# An antibody Fv against an exposed loop of an RNA recognition motif

The site posed a mixed chemical problem: a largely nonpolar loop, with one phenylalanine among alanines and glycines, lay beside strands bearing lysine, arginine and tyrosine. A binder had to cover the loop while accommodating its polar backbone and the nearby positive charges.

The target was an RNA recognition motif from Candidatus Kentron sp. SD: MKKLRVTGFPPIVSKDEIIRVFGNYGTIKEVKKAFGAGIAYVYMTYDYQASKAVKELNGTKILLINFPSFKSSGGTFYFFLYTPSRTME

The starting antibody Fv was: VH: EVQLVESGGGLIQPGGSLRLSCSASEFTFSDAYMTWVRQAPGKGLEWVSIISKEGLTVYADSVKGRFSISRDDSRNTLYLQMNSLRAEDTAVYYCARLEYDDEGGYFTNTIVIWGQGTMVTVSS VL: QSALTQPPSASGSPGQSVTISCTGTRSNIGDSDYLSWYQQHPGKAPKLIISEVSKRPSGVPARFSGSKSGNRASLTVSGLQTEDEADYYCSSIDESRDTMVFGTGTKVTVL

Folding the sequences together gives this model.
């Protein structure tokens, strides 16, 4: 199991929307999201899936219109992903 | 014992502006996630706004575009700038701290420390 | 607006149990683990008594307990005491909007 620290997203981006995005890269065990802080931890079951997510998502431009909680305006943001170098998991 | 003290409330006419301050002590303010909650006389609690330790802000729909939350970590102080005040903004305003530990990835998203409140009255 | 619904009042005699409901939607209660309860005595600031549906912070008496089923949460005060006379508010995060919401409040009277 691999923990990703995810930042850069507007706080209005929901936990379900984060699950949907990271689910494209593998199996998600859990997402913990801080209310109003633009910070989440995504726990992926397999390390190689987390590494793929980092490689493909980190610093990439994301369109807000692709999110159900947004209607139009054309907003964008970037996910910034960090894998903690040591965990007790 | 007293960790959050609000000030700056008072009587103001509709359309006016006030700035509330909240002085923090007994904890590391720069690591804290802070919020404002208000309570109209005889009514329930209503969330107003939140600011992260990095300065990200979210507002309730009822105050968007009129209220601005900010912080000064060097002074251990949280602010709420209230513009275009309406009668409906009459309330006790509470400064409050959320329970967040982002290094451990632990977020309860609950308010663990409340101030005693400052009264804002918007009346002609 | 998107307030969680609570009964306006509840009452019981000393030693009895009182249960307060908090009803919302799937997005703010059903799918959320961030439900909390606050106690407020007259003229005082609120105080956290339950976090994460059922967890008691240190110093909160064991007679306070919380639970959730579907879109409805409950706070139970067993062994009711006179100091439990207060207003009680539930609160949660609306997972679809990422906003904090409070319940309408319940005044508990000890008879």
């Amino acid at each position: 199991m691999k923990k990703l620290r995810v930042t850069g997203f507007p706080p209005i981006v929901s936990k379900d929307e984060i699950i949907r995005v990271f689910g494209n890269y593998g199996t998600i065990k859990e997402v913990k999201k801080a209310f109003g802080a633009g910070i989440a931890y995504v726990y992926m079951t397999y390390d190689y899936q987390a590494s793929k997510a980092v490689k493909e998502l980190n610093g990439t431009k994301i369109l807000l219109i692709n999110f159900p909680s947004f209607k139009s305006s054309g907003g964008t943001f970037y996910f910034f992903l960090y894998t903690p170098s040591r965990t007790m998991e | 014992e007293v960790q959050l003290v609000e000030s700056g409330g008072g009587l103001i006419q509709p359309g006016g502006s006030l700035r509330l301050s909240c002085s923090a002590s007994e904890f590391t303010f720069s690591d804290a996630y802070m919020t404002w909650v208000r309570q109209a006389p005889g009514k329930g609690l209503e969330w107003v706004s939140i600011i992260s330790k990095e300065g990200l802000t979210v507002y309730a729909d009822s105050v968007k575009g009129r209220f601005s939350i900010s912080r000064d970590d060097s002074r251990n102080t949280l602010y709420l700038q209230m513009n275009s005040l309406r009668a409906e903004d009459t309330a006790v305003y509470y400064c409050a701290r959320l329970e967040y530990d982002d290094e451990g990835g632990y977020f309860t998203n609950t308010i663990v420390i409340w101030g005693q409140g400052t009264m804002v009255t918007v009346s002609s | 607006q998107s307030a969680l619904t609570q009964p306006p009042s509840a009452s019981g005699s000393p030693g009895q149990s009182v249960t307060i409901s908090c009803t919302g939607t799937r997005s703010n209660i059903g799918d959320s683990d961030y439900l909390s309860w606050y106690q407020q005595h007259p003229g005082k600031a609120p105080k956290l008594i339950i976090s994460e549906v059922s967890k008691r912070p240190s110093g909160v008496p064991a007679r306070f307990s919380g639970s959730k089923s579907g879109n409805r949460a409950s706070l139970t005060v067993s062994g009711l005491q006179t100091e439990d006379e207060a207003d009680y508010y539930c609160s949660s995060i609306d997972e679809s909007r990422d906003t904090m919401v409070f319940g309408t409040g319940t005044k508990v009277t000890v008879l």

All structures and binding effects described here were computed, and none was measured. Numbering is sequential along each chain. Each step edited the best design so far, called the reference.

## The heavy chain around target Phe35

Initially, target Phe35 was surrounded by heavy-chain Trp47, Ile50 and Asn109 and light-chain Ile93, Asp98 and Met100.

Step 1 changed heavy-chain Tyr100 to Asn in CDR-H3, where the tyrosine rested against target Ala34. The variant ranked worse and was dropped. It could not be placed reliably on the target, but a short amide probably covered the nonpolar loop less well than a ring.

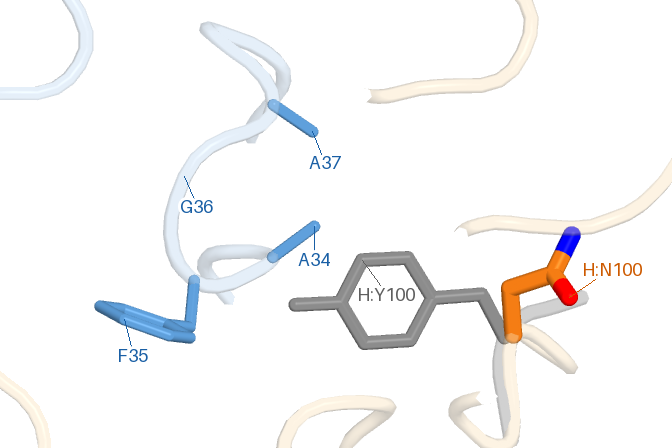
Heavy-chain Tyr100 to Asn, overlaid on the earlier pose, with the old side chain gray, the new one orange and target Ala34 through Ala37 blue. Here and below, any dashes link polar atoms that lie close in one sampled model; a bond that most other predictions lack is treated as absent in the text.

Step 2 changed heavy-chain Ile50 to Leu, at a CDR-H2 position touching target Phe35 and Gly36. Predicted affinity was lower, so isoleucine stayed. No dependable pose emerged; since the two residues are isomers, branching may have mattered more than hydrophobicity.

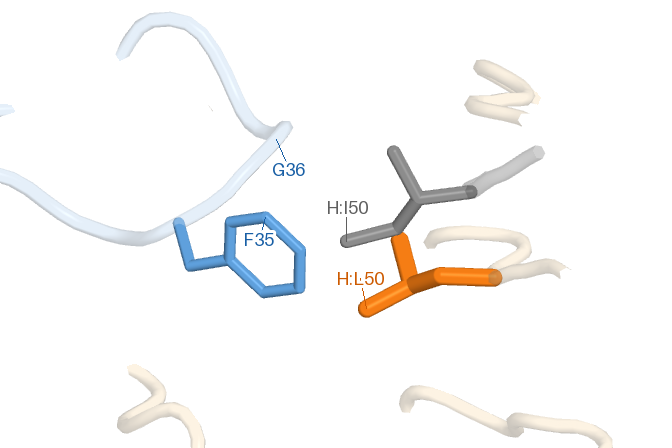
Heavy-chain Ile50 to Leu beside target Phe35 and Gly36.

In step 3, the edit was heavy-chain Asn109 to Gln in CDR-H3. The asparagine lay against target Phe35 and hydrogen-bonded to the backbone of Lys33 and Phe35. The modelled interface improved, making this the reference. Glutamine kept both Phe35 interactions but not the Lys33 bond. Heavy-chain Phe107 gained packing with target Ile39, and heavy-chain Asp102 exchanged a backbone hydrogen bond to target Tyr41 for packing, while some CDR-H2 contacts with target Gly36 and Ala37 disappeared. The longer amide may have let CDR-H3 settle against the strands.

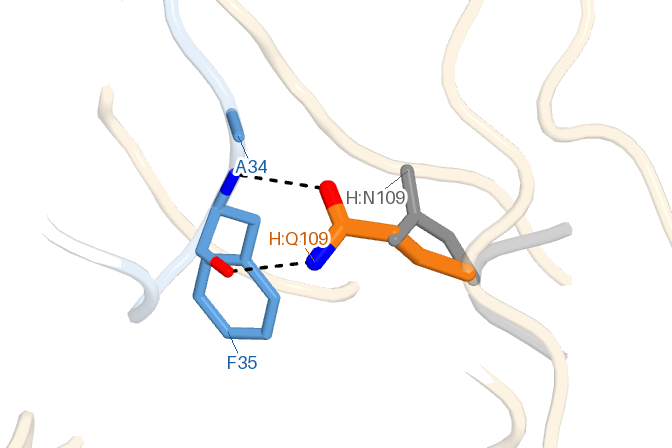
Heavy-chain Asn109 to Gln near target Ala34 and Phe35, with the old binder overlaid on the new pose.

Step 4 combined heavy-chain Thr57 to Ile and Val58 to Leu in CDR-H2. The threonine grazed target Pro11, and the valine packed against it. The pair ranked better and was carried forward. Ile57 remained marginal, whereas Leu58 reached target Pro11, Ile12, Phe35 and Gly36. Bridging these nonpolar loops plausibly helped, although neither edit was tested alone.

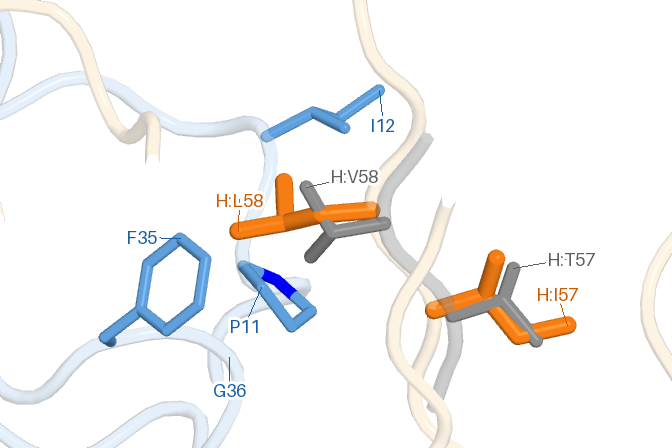
Heavy-chain Thr57 to Ile and Val58 to Leu with target Pro11, Ile12, Phe35 and Gly36.

## The flanks of the central loop

Step 5 changed light-chain Asp98 to Tyr in CDR-L3, where the aspartate formed a salt bridge with target Lys33. The edit was computed to be strongly unfavorable and was discarded. The binding geometry was uncertain, but losing the lysine's charge partner was a likely cost.

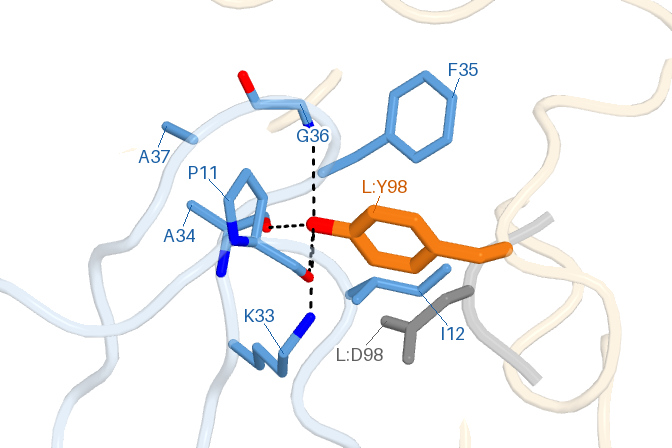
Light-chain Asp98 to Tyr near target Pro11, Lys33 and Phe35.

Step 6 changed heavy-chain Gly105 to Leu, at a CDR-H3 position that only brushed target Lys32, Tyr41 and Tyr43. Predicted affinity was much lower, and glycine was retained. No trustworthy pose showed why; leucine may have crowded the strands or disfavored a backbone turn accessible to glycine.

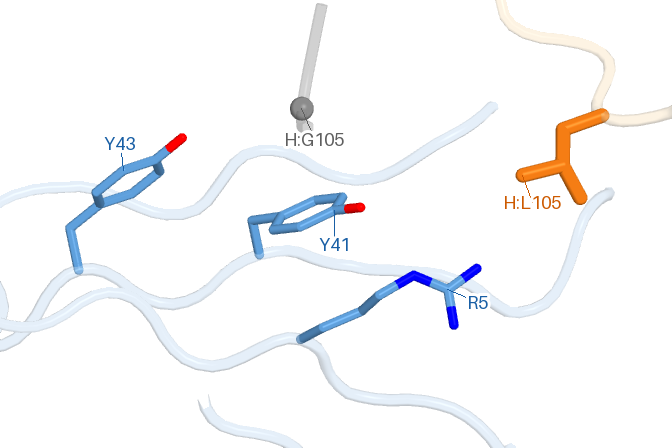
Heavy-chain Gly105 to Leu, overlaid on the earlier pose, with target Arg5, Tyr41 and Tyr43.

Heavy-chain Leu58 to Tyr followed in step 7, replacing the residue that spanned target Pro11, Ile12, Phe35 and Gly36. This ranked far worse, leaving the reference unchanged. The variant's placement was unresolved, but a space that accepted valine and leucine was perhaps too tight for a rigid phenol ring.

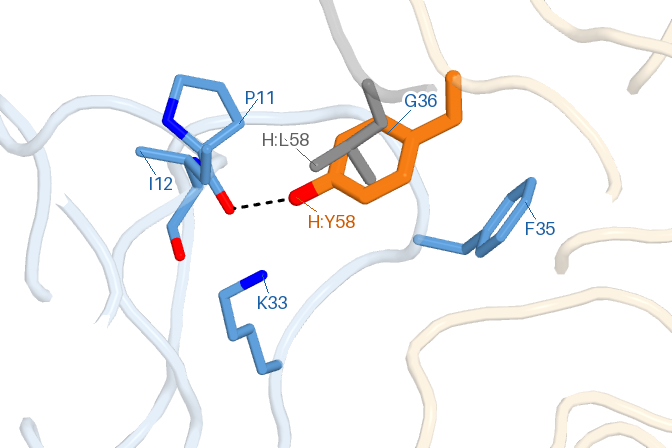
Heavy-chain Leu58 to Tyr among target Pro11, Ile12, Phe35 and Gly36.

Step 8 changed heavy-chain Tyr100 to Gly; the ring by then contacted target Ala34 and Ala37. The variant was markedly inferior by the score and was set aside. It too lacked a reliable pose. Together with the asparagine result, this suggested that the small target alanines needed a large partner to cover them.

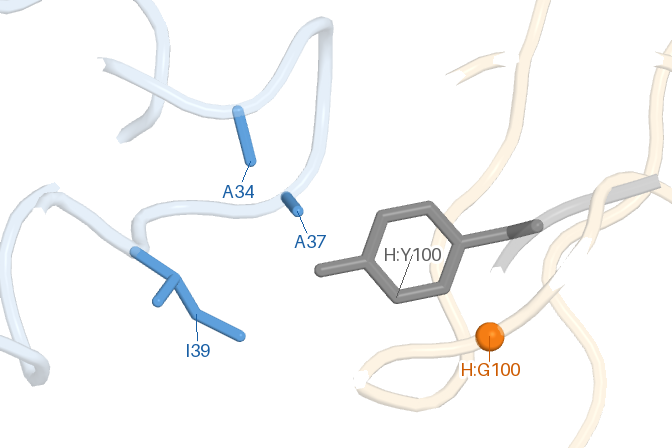
Heavy-chain Tyr100 to Gly beside target Ala34, Ala37 and Ile39.

## The target's alanines, lysines and proline edge

Step 9 paired heavy-chain Tyr33 to Arg in CDR-H1 with light-chain Asp33 to Lys in CDR-L1. The tyrosine sat against target Ala37, and the aspartate skimmed target Lys32. The modelled interface deteriorated, and neither edit was kept. Arginine hydrogen-bonded to the target Phe35 backbone, lysine paired with target Glu30, and further hydrogen bonds appeared elsewhere. However, heavy-chain Tyr100 lost target Ala34 and Ala37, and heavy-chain Asp102 lost its salt bridge with target Arg5. The new polar contacts apparently did not repay those losses.

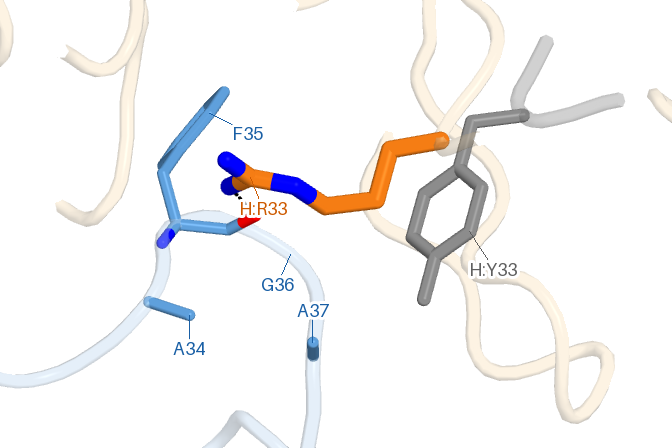
Heavy-chain Tyr33 to Arg beside target Ala34 through Ala37.

Step 10 combined heavy-chain Tyr100 to Arg and light-chain Asp98 to Glu, replacing the cover over target Ala34 and Ala37 and the partner of target Lys33. Predicted affinity was far lower, so the reference stood. No convincing pose was obtained. Removing the ring again was a plausible cause, though the longer acid could also have contributed.

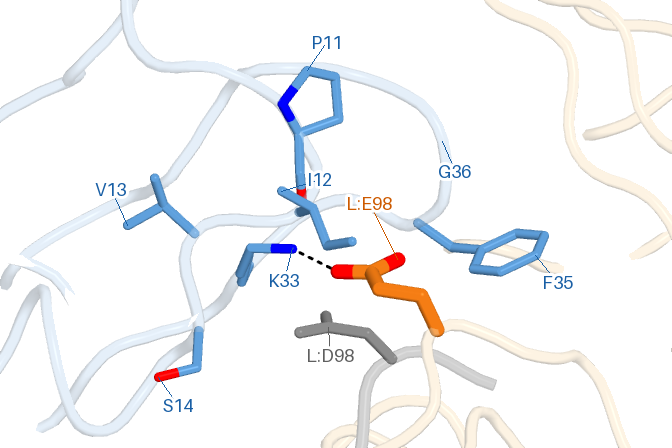
Light-chain Asp98 to Glu near target Pro11, Lys33 and Phe35.

Step 11 changed heavy-chain Leu56 to Phe and Ile57 to Leu in CDR-H2. Leu56 leaned on target Pro11, while Ile57 scarcely reached Pro11 and Ile12. The pair was computed to be highly unfavorable and was dropped. Phe56 contacted target Pro10 and Pro11, Leu57 stayed peripheral, and heavy-chain Tyr100 gained target Ile39. These contacts did not explain the decline.

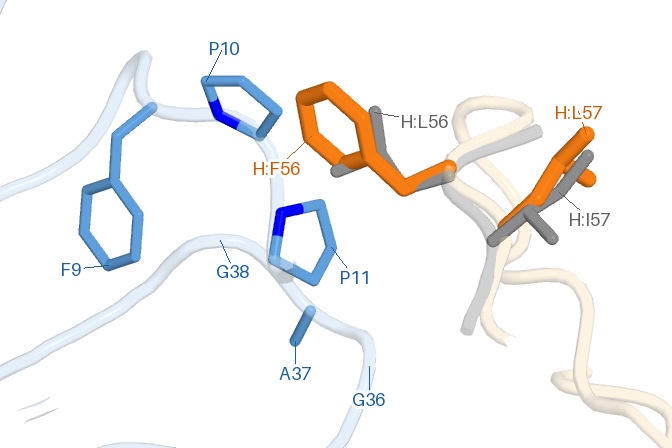
Heavy-chain Leu56 to Phe and Ile57 to Leu near target Pro10, Pro11 and Ala37.

In step 12, heavy-chain Tyr33 to Phe accompanied light-chain Ser96 to Asn in CDR-L3. The tyrosine contacted target Ala37; the serine had no persistent target partner. The result was superior by the score and became the reference. Phe33 preserved the Ala37 packing, and Asn96 lightly touched target Lys15. The hydroxyl thus seemed dispensable beside a nonpolar alanine, but the gain could not be assigned to either edit.

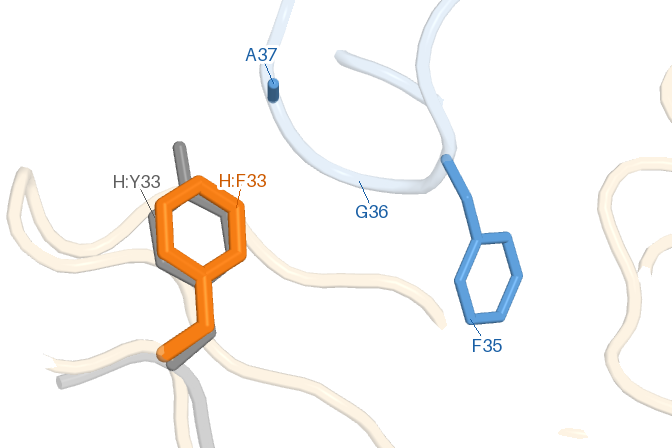
Heavy-chain Tyr33 to Phe with target Phe35, Gly36 and Ala37.

## The rim and the strand surface

Step 13 changed heavy-chain Glu54 to Asp and Leu56 to Asn. The glutamate made no steady contact, and the leucine rested on target Pro11. Predicted affinity was essentially unchanged, and the reference was retained. Asp54 remained unengaged, while Asn56 kept Pro11, packed against target Ala37 and hydrogen-bonded to its backbone. The cost of desolvating the amide may have offset that bond.

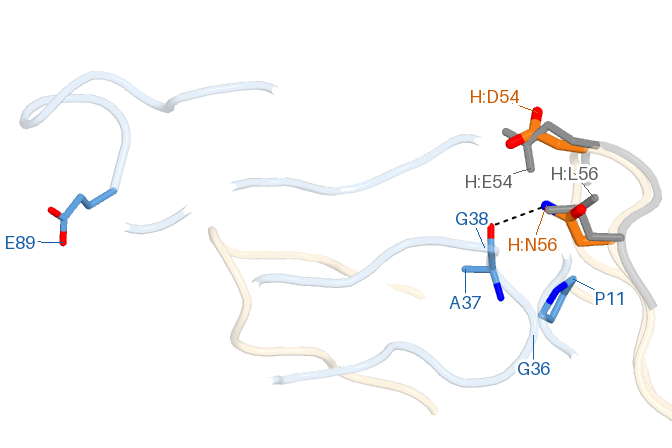
Heavy-chain Glu54 to Asp and Leu56 to Asn with target Pro11, Gly36 and Ala37.

Step 14 changed light-chain Thr99 to Glu, at a CDR-L3 position in glancing contact with target Phe35. The variant ranked about the same and was not adopted. Glutamate was equally marginal, although light-chain Glu95 gained packing with target Lys33. Position 99 probably contributed little through its side chain.

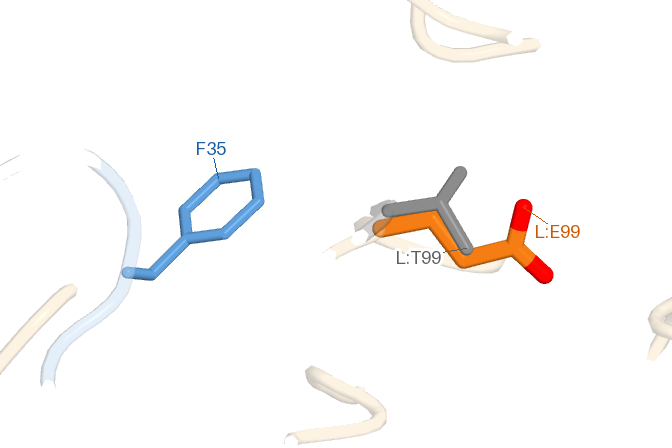
Light-chain Thr99 to Glu near target Phe35.

Step 15 combined heavy-chain Phe107 to Asp with light-chain Glu95 to Tyr. The CDR-H3 phenylalanine lay across target Lys32, Lys33, Ala34, Ile39 and Tyr41. The CDR-L3 glutamate formed salt bridges with target Lys15 and Lys32 and hydrogen-bonded to the Lys33 backbone. The modelled interface deteriorated sharply, and both edits were rejected. In an altered pose, Asp107 touched only Tyr41, while Tyr95 kept the backbone bond and packed against Lys33 and Ala34. Both the lost aromatic coverage and the lost salt bridges could have been responsible.

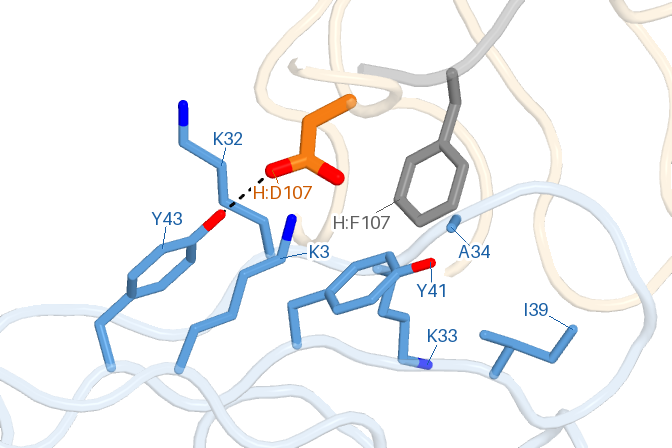
Heavy-chain Phe107 to Asp with target Lys32, Lys33, Ala34, Ile39 and Tyr41.

## The whole interface

The best design was the reference from step 12, carrying heavy-chain Tyr33 to Phe, Thr57 to Ile, Val58 to Leu and Asn109 to Gln, plus light-chain Ser96 to Asn. It ranked far better than the start, and its interface was predicted with moderate confidence.

Its sequence was: VH: EVQLVESGGGLIQPGGSLRLSCSASEFTFSDAFMTWVRQAPGKGLEWVSIISKEGLILYADSVKGRFSISRDDSRNTLYLQMNSLRAEDTAVYYCARLEYDDEGGYFTQTIVIWGQGTMVTVSS VL: QSALTQPPSASGSPGQSVTISCTGTRSNIGDSDYLSWYQQHPGKAPKLIISEVSKRPSGVPARFSGSKSGNRASLTVSGLQTEDEADYYCSSIDENRDTMVFGTGTKVTVL

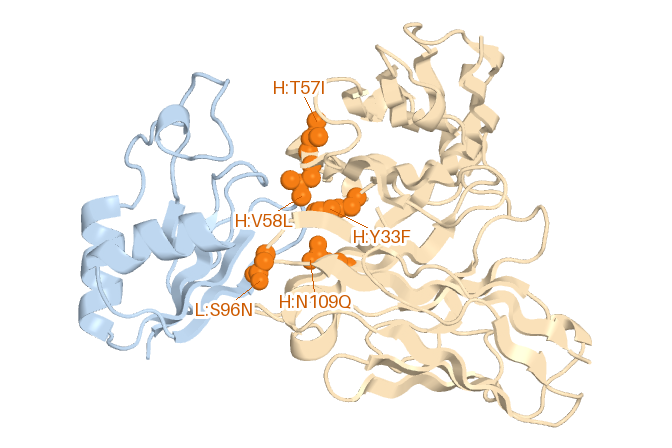
The final complex, with the target pale blue, the binder pale orange and side chains differing from the start as orange spheres.

The predictions favored a closely fitted nonpolar enclosure for target Phe35, built from heavy-chain Trp47, Ile50 and Leu58 and light-chain Ile93 and Met100, with heavy-chain Gln109 bonding to the loop backbone. They favored aromatic rings at heavy-chain positions 33, 100 and 107, covering the target's alanines and adjacent strands. Around this core, the preferred design placed acids opposite target bases: heavy-chain Asp102 at Arg5, light-chain Glu95 at Lys15 and Lys32, and light-chain Asp98 at Lys33.

Among single edits, the predictions argued against altered branching at heavy-chain 50, tyrosine at heavy-chain 58, small residues at heavy-chain 100, bulk at heavy-chain Gly105 and a ring in place of light-chain Asp98. Evidence from paired edits was less specific, but it favored preserving existing packing and salt bridges over simply adding contacts.